# Tuning a minibinder against a PTS EIIB protein

The target is a PTS EIIB type-3 domain-containing protein from Bacillota.

Target sequence: MKILLVCYGGLSTSMLVNRMKTAVAESKNLRDKNIVIEAWGKEEYYEKLDDTRIIMLGPQVSMLQEEVKKVALDHGYDVPVVVIDKDHYGAMEAVPVLLAAFDAMKANKEQKGG

Starting binder sequence: MSEEERRKRDELIFKLADEILDRYGEPLVAKLKIIVSKKTGKDVDGFSEEEETELYIYLLRKIYRIVKKLLN

Backbone model:
């Protein structure tokens, strides 16, 4: 399963993604669950949708939320698209970003299960 | 508290929650599958790899929040 970040890149994005990968790799319960974390720009992400379970937008691209949802659907991915909290993104806080991804995947399943 | 201190505290809480889940995870996931099966009609043996991953994620989230509250 993939957590796909759509961001305007830079050092903050690279460090956040590396910290998210580290948190998963060090987790005894998650490291063998095939959780892939990737970050791509708005010109690239639609080629990277394989196995995506959630799309997370950097706060600088929050206005793309509806567009990204439509593009993902057009490629066969009916998945949540959420905006990363500006403070968590700016401080490169991997744990709250991961928890936000997990919260969004839970909420989406409940709506579909209804 | 500095951003670095908050980040390291959250990472510690996540690691503690992960250790708790590691110790009890298999029997707890098995019990959760039974509960979900009874509420939804899903076969207990019909959970996919992705669905099992979601159960572990669910448990880790819950334990994380409990540990965080206990430390505040």

Every structure and effect on binding described here is a computed prediction, not a measurement.

## Round 1: Thr53Trp

Thr53Trp, in the binder's second helix, makes a poorer predicted binder than the starting design. Threonine rests against target Lys33, while tryptophan also reaches target Met1 and Phe102. Elsewhere, binder Arg7 gains a hydrogen bond to the backbone of target Ala91, but binder Asp10 leaves target Val95. The bulky ring may alter how the whole binder sits.

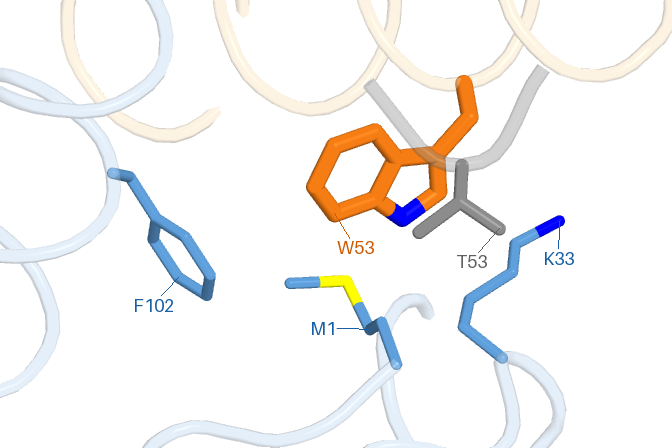
Thr53Trp, with the old side chain in gray, the new one in orange, and target Met1, Lys33 and Phe102 in blue. Only one of the repeated predictions is pictured each time, with dashes for its possible hydrogen bonds; only those that persist from model to model count as bonds in the text.

## Round 2: Arg6Lys and Leu60Tyr

With Arg6Lys and Leu60Tyr, the design comes out far behind in the prediction. Arg6, in the binder's first helix, originally forms a salt bridge with target Glu93, and binder Leu60 makes a hydrophobic contact with target Leu30. The mutant cannot be placed reliably on the target, and either mutation could be responsible.

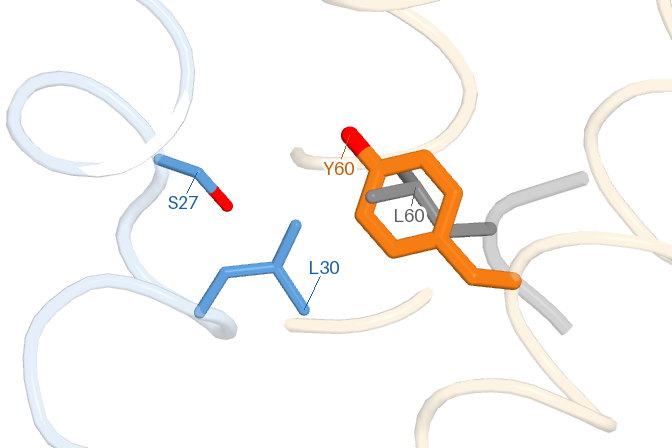
Leu60Tyr beside target Ser27 and Leu30.

## Round 3: Asp18Asn

The first-helix mutation Asp18Asn gives a poorer predicted binder. Aspartate hydrogen-bonds to Ser27 and Asn29 in a target loop, and to that loop's backbone at Lys28 and Asn29. Asparagine holds only Ser27, although binder Arg61 gains contact with target Lys106. A charged carboxylate probably suits this cluster of hydrogen-bond donors better than a neutral amide.

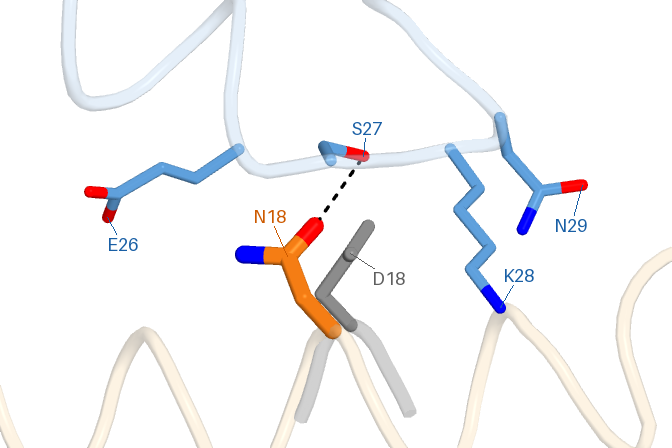
Asp18Asn with target Glu26, Ser27, Lys28 and Asn29.

## Round 4: Tyr56His and Tyr64Leu

Tyr56His and Tyr64Leu together fall far behind in the prediction. On the binder's second helix, Tyr56 lies against target Asn29 and Lys33, while Tyr64 covers target Val95 and Leu99. Both replacements are smaller and may bury less surface, but the mutant has no dependable modelled position in which to check this.

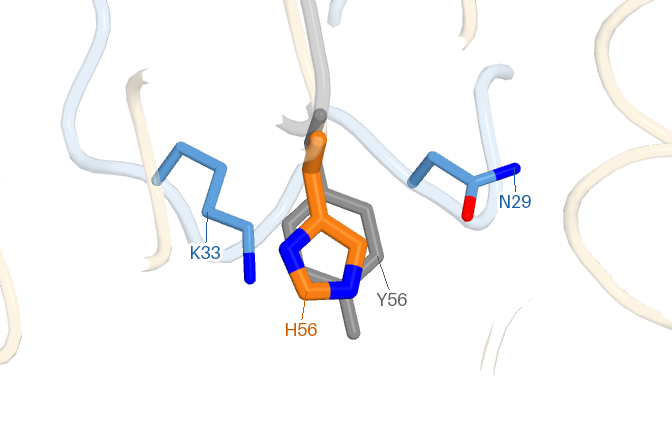
Tyr56His near target Asn29 and Lys33.

## Round 5: Leu21Phe and Thr53Ile

Combining Leu21Phe with Thr53Ile produces a much poorer predicted binder. In the running best, first-helix Leu21 touches target Asn29, and binder Thr53 touches target Lys33. Both mutations add hydrophobic bulk, but the binder's placement becomes uncertain and their effects cannot be separated.

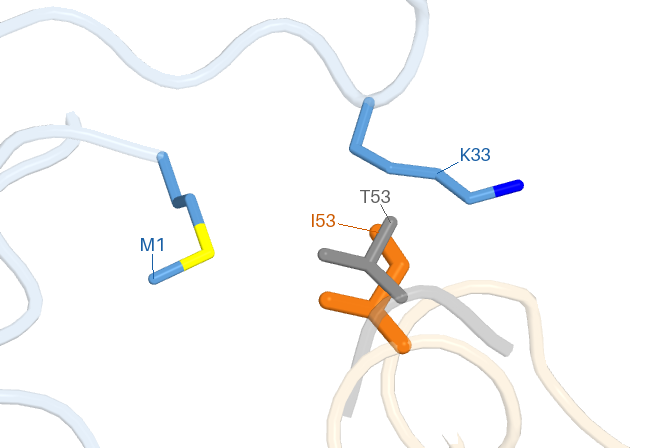
Thr53Ile alongside target Met1 and Lys33.

## Round 6: Leu21His

Leu21His alone leaves the design far behind in the prediction. A flat, polar ring replaces the branched hydrocarbon that meets target Asn29, and no convincing complex emerges. Leucine's shape or hydrophobicity seems to matter more than its modest contact suggests.

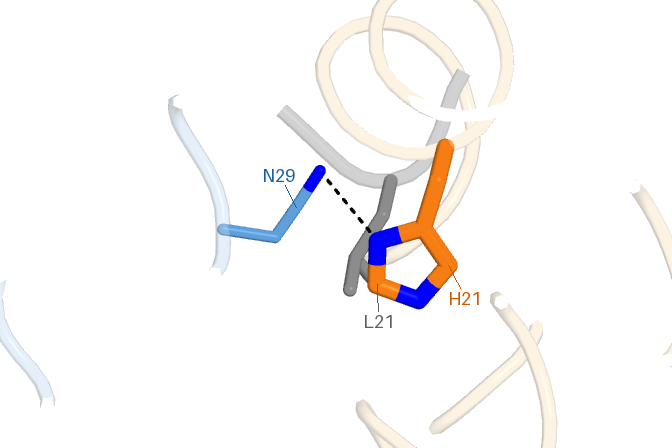
Leu21His next to target Asn29.

## Round 7: Tyr56Phe

The Tyr56Phe variant is a poorer predicted binder. Tyrosine leans on target Asn29 and Lys33, whereas phenylalanine only grazes Asn29. The two differ by just a hydroxyl, so its reach or polarity may help the ring settle against these polar residues.

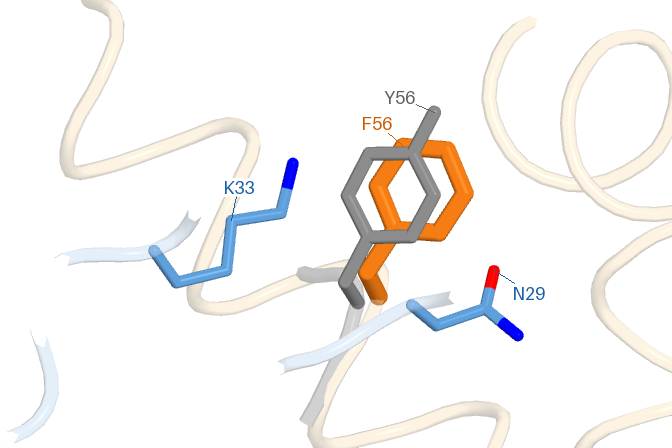
Tyr56Phe with target Asn29 and Lys33.

## Round 8: Tyr56Trp and Ile66Lys

Tyr56Trp with Ile66Lys comes out ahead in the prediction and becomes the running best. Tryptophan keeps the contacts with target Asn29 and Lys33, offering a broader ring that still carries a polar group. Position 66, in the binder's second helix, has no consistent target contact before or after. The ring is a tempting explanation, but neither mutation is tested alone.

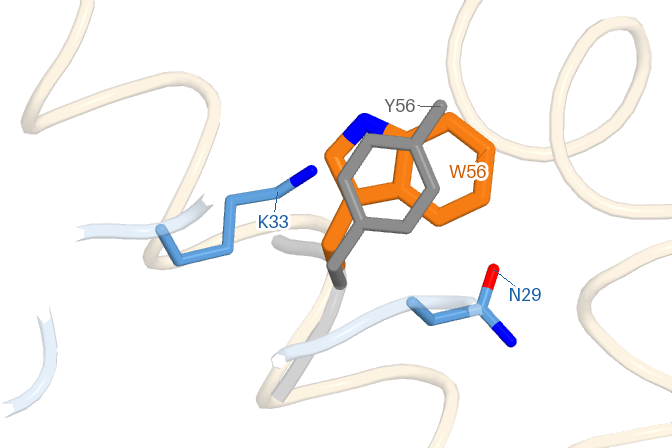
Tyr56Trp beside target Asn29 and Lys33.

## Round 9: Glu3Ser and Val36Ile

Adding Glu3Ser and Val36Ile, both in the first helix, yields a better predicted binder, and both are carried forward. Glutamate sits against target Ala91, while serine merely brushes target Ala91 and Glu93. Binder position 36 makes no lasting target contact in either form. Removing a negative charge near target Glu93 might help, but the contacts do not clearly explain the gain.

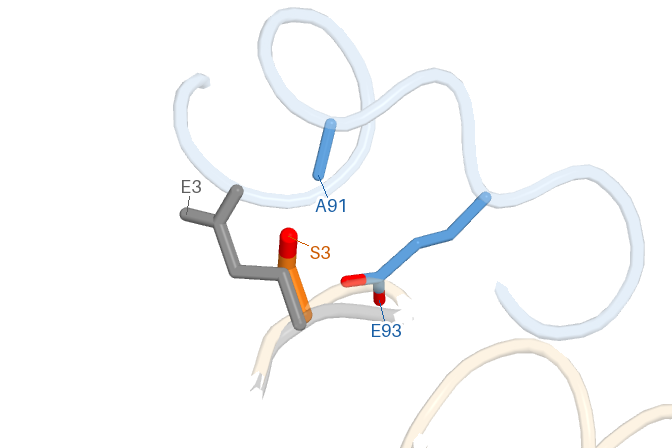
Glu3Ser near target Ala91 and Glu93.

## Round 10: Leu21Lys

In the prediction, Leu21Lys lands far behind the running best. Leucine's contact with target Asn29 gives way to a complex with no well-defined arrangement. As with histidine, a polar side chain appears to be a poor substitute for compact hydrocarbon here.

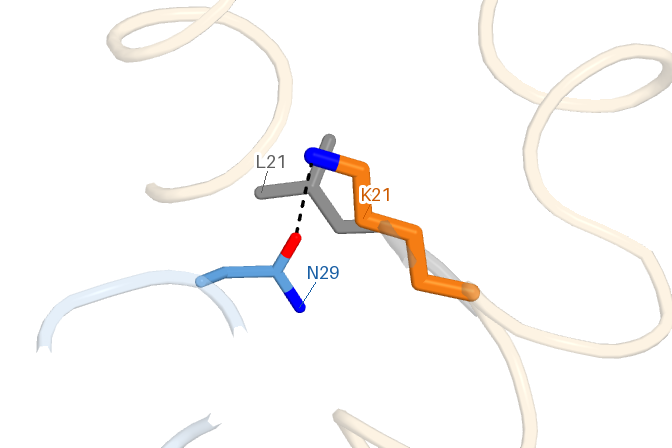
Leu21Lys beside target Asn29.

## Round 11: Asp18Asn and Trp56Thr

Asp18Asn paired with Trp56Thr makes a much poorer predicted binder. Asparagine hydrogen-bonds to target Ser27 and Asn29 but loses aspartate's grip on the loop backbone. Threonine still touches target Asn29 and Lys33, and the backbone of binder Asp22 gains a hydrogen bond to that same Asn29. The setback exceeds that of Asp18Asn in round 3, hinting that losing the ring also costs something, though the parent designs differ.

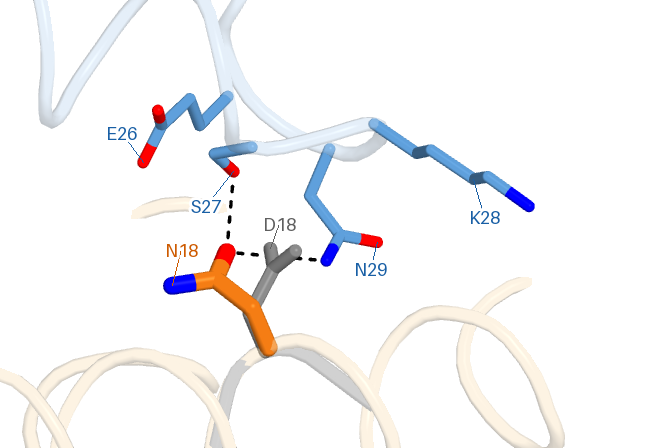
Asp18Asn among target Glu26, Ser27, Lys28 and Asn29.

## Round 12: Asp22Ile

Asp22Ile, in the first helix, comes out far behind in the prediction. Isoleucine keeps aspartate's contact with target Lys28 and adds target Asn29, while binder Asp18 stops resting against that lysine. The likely cost is the loss of a negative charge beside a positive one, which extra packing does not repay.

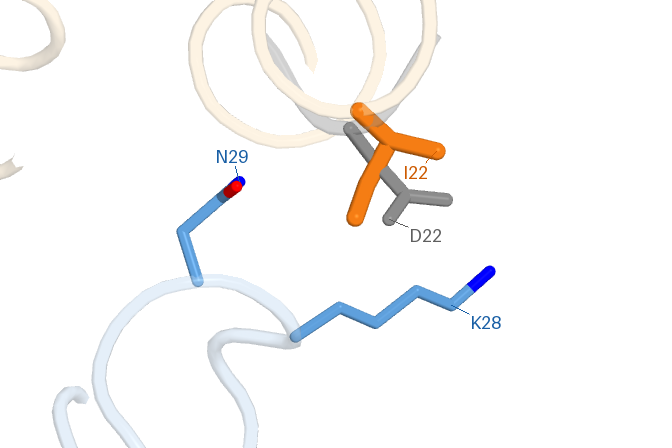
Asp22Ile with target Lys28 and Asn29.

## Round 13: Arg7Glu and Leu21Asn

A much poorer predicted binder results from Arg7Glu and Leu21Asn. Binder Arg7, in the first helix, lies against the like-charged target Arg19, so glutamate looks attractive on paper. However, the leucine touching target Asn29 is gone too, and the binder finds no reliable position. Earlier rounds suggest that losing Leu21 could be enough, leaving the charge reversal's own effect unknown.

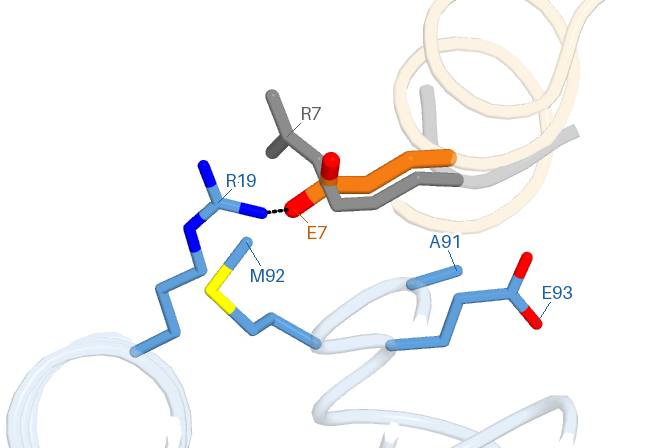
Arg7Glu near target Arg19, Ala91, Met92 and Glu93.

## Round 14: Asp18Met and Leu60Phe

The design with Asp18Met and Leu60Phe comes out behind in the prediction. Methionine trades aspartate's hydrogen bonds for packing against target Glu26, Ser27 and Leu30, and binder position 60 switches from target Leu30 to Phe102.

The binder shifts: its Leu21 reaches target Leu30 and its Asp22 hydrogen-bonds to target Ser27, but its Arg6 and Arg7 part from target Glu93 and Arg19, respectively. The new contacts apparently fall short of replacing the old ones.

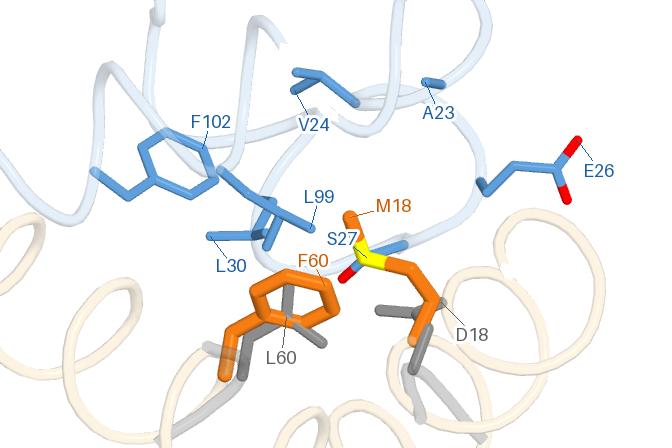
Asp18Met and Leu60Phe with target residues including Glu26, Ser27, Leu30 and Phe102.

## Round 15: Glu54Asp

Glu54Asp, in the second helix, gives a better predicted binder and joins the running best. Just before the mutation, glutamate forms a salt bridge with target Arg53; aspartate pairs with both Arg53 and target Lys109. Binder Glu50 also settles against that arginine. The shorter side chain seems to hold the same charge in a better spot between the basic residues.

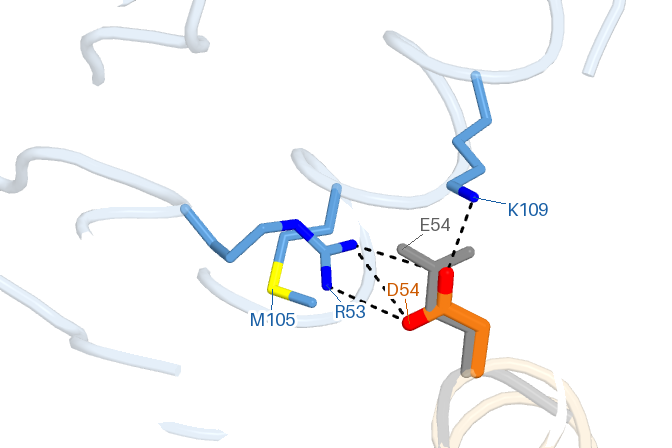
Glu54Asp with target Arg53, Met105 and Lys109.

## Round 16: Asp54Asn

Asp54Asn puts the design behind in the prediction. The salt bridges to target Arg53 and Lys109 give way to a hydrogen bond with Arg53. Because asparagine is nearly the same size as aspartate, charge is the probable difference.

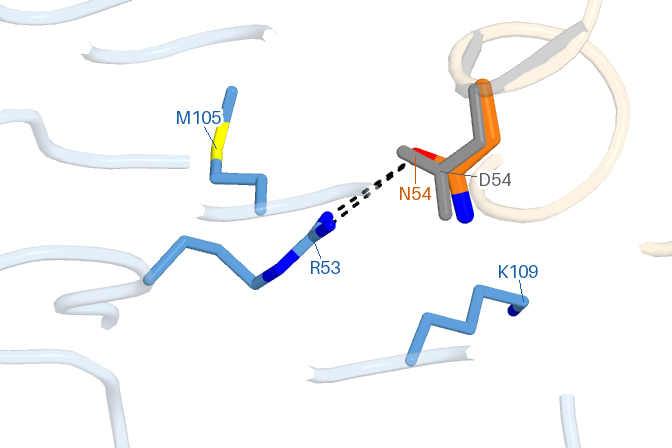
Asp54Asn beside target Arg53, Met105 and Lys109.

## Round 17: Phe14Met and Asp54Trp

With Phe14Met and Asp54Trp, the design is a much poorer predicted binder. In the binder's first helix, Phe14 covers target Ala23 and Val95; methionine keeps Val95 but exchanges Ala23 for target Leu30. Tryptophan gives up aspartate's salt bridges to lie against target Met1, Met105 and Lys109.

Contacts grow near the binder's N-terminus, but its Glu50, Trp56 and Ile57 lose packing against target Arg53, Asn29 and Met1, respectively. Both lost charge and altered packing may contribute.

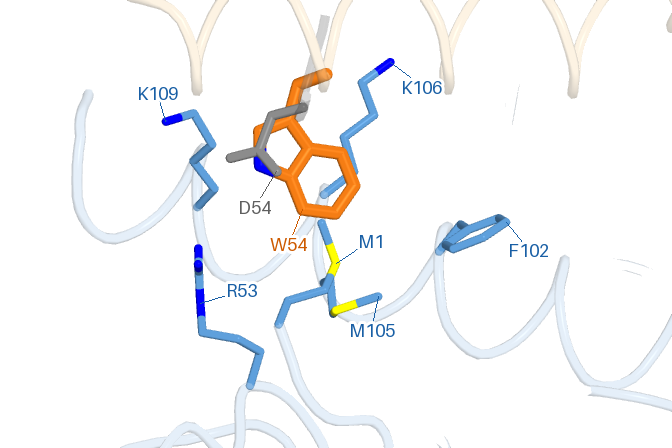
Asp54Trp amid target residues including Met1, Arg53, Met105 and Lys109.

## Round 18: Phe14Met and Asp22Leu

Phe14Met plus Asp22Leu comes out far behind in the prediction. Methionine retains target Val95 but misses Ala23, and leucine touches target Lys28 without aspartate's salt bridge. The binder again gains N-terminal contacts while its Glu50 and Trp56 lose some packing. That repetition suggests Phe14Met changes the binder's seating, although round 12 shows that replacing Asp22 can be costly by itself.

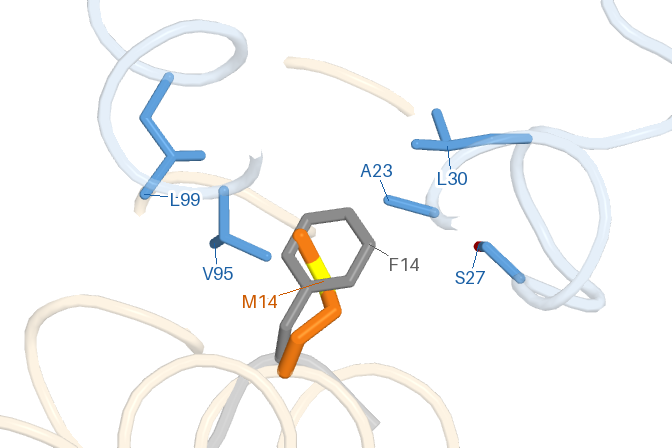
Phe14Met with target Ala23, Ser27, Leu30, Val95 and Leu99.

## The final design

The overall best is the design from round 15, carrying Glu3Ser, Val36Ile, Glu54Asp, Tyr56Trp and Ile66Lys. It is a far better predicted binder than the start, with a confidently modelled interface.

Final binder sequence: MSSEERRKRDELIFKLADEILDRYGEPLVAKLKIIISKKTGKDVDGFSEEEETDLWIYLLRKIYRKVKKLLN

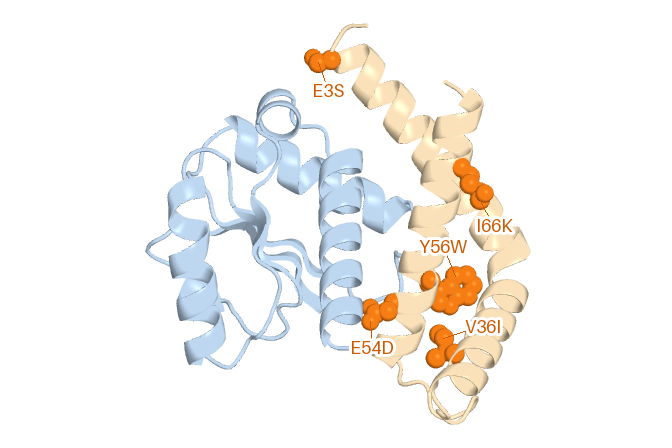
The final complex, with the target in pale blue, the binder in pale orange and the side chains that differ from the start as orange spheres.

## What this target wants from a binder

The predictions favor well-placed acidic side chains: binder Asp18 at the target's Ser27–Asn29 loop, binder Asp22 beside target Lys28, and binder Asp54 between target Arg53 and Lys109. Around target Asn29, they favor leucine at binder position 21 and a large aromatic with a polar group at position 56.

The modelled hydrophobic contacts come largely from binder Phe14, Ile57, Leu60 and Tyr64, which together cover target Met1, Ala23, Leu30, Val95, Leu99 and Phe102. Binder Arg6 pairs with target Glu93, and binder Arg61 and Arg65 with target Asp103. None of these binder residues is mutated alone, so their individual importance is less certain.

The predictions argue against neutralizing the three aspartates, replacing binder Leu21, trimming the side chain at position 56 or putting tryptophan at position 53. Touching more of the target is not enough, especially when it costs a salt bridge or the hydrogen bonds to the loop.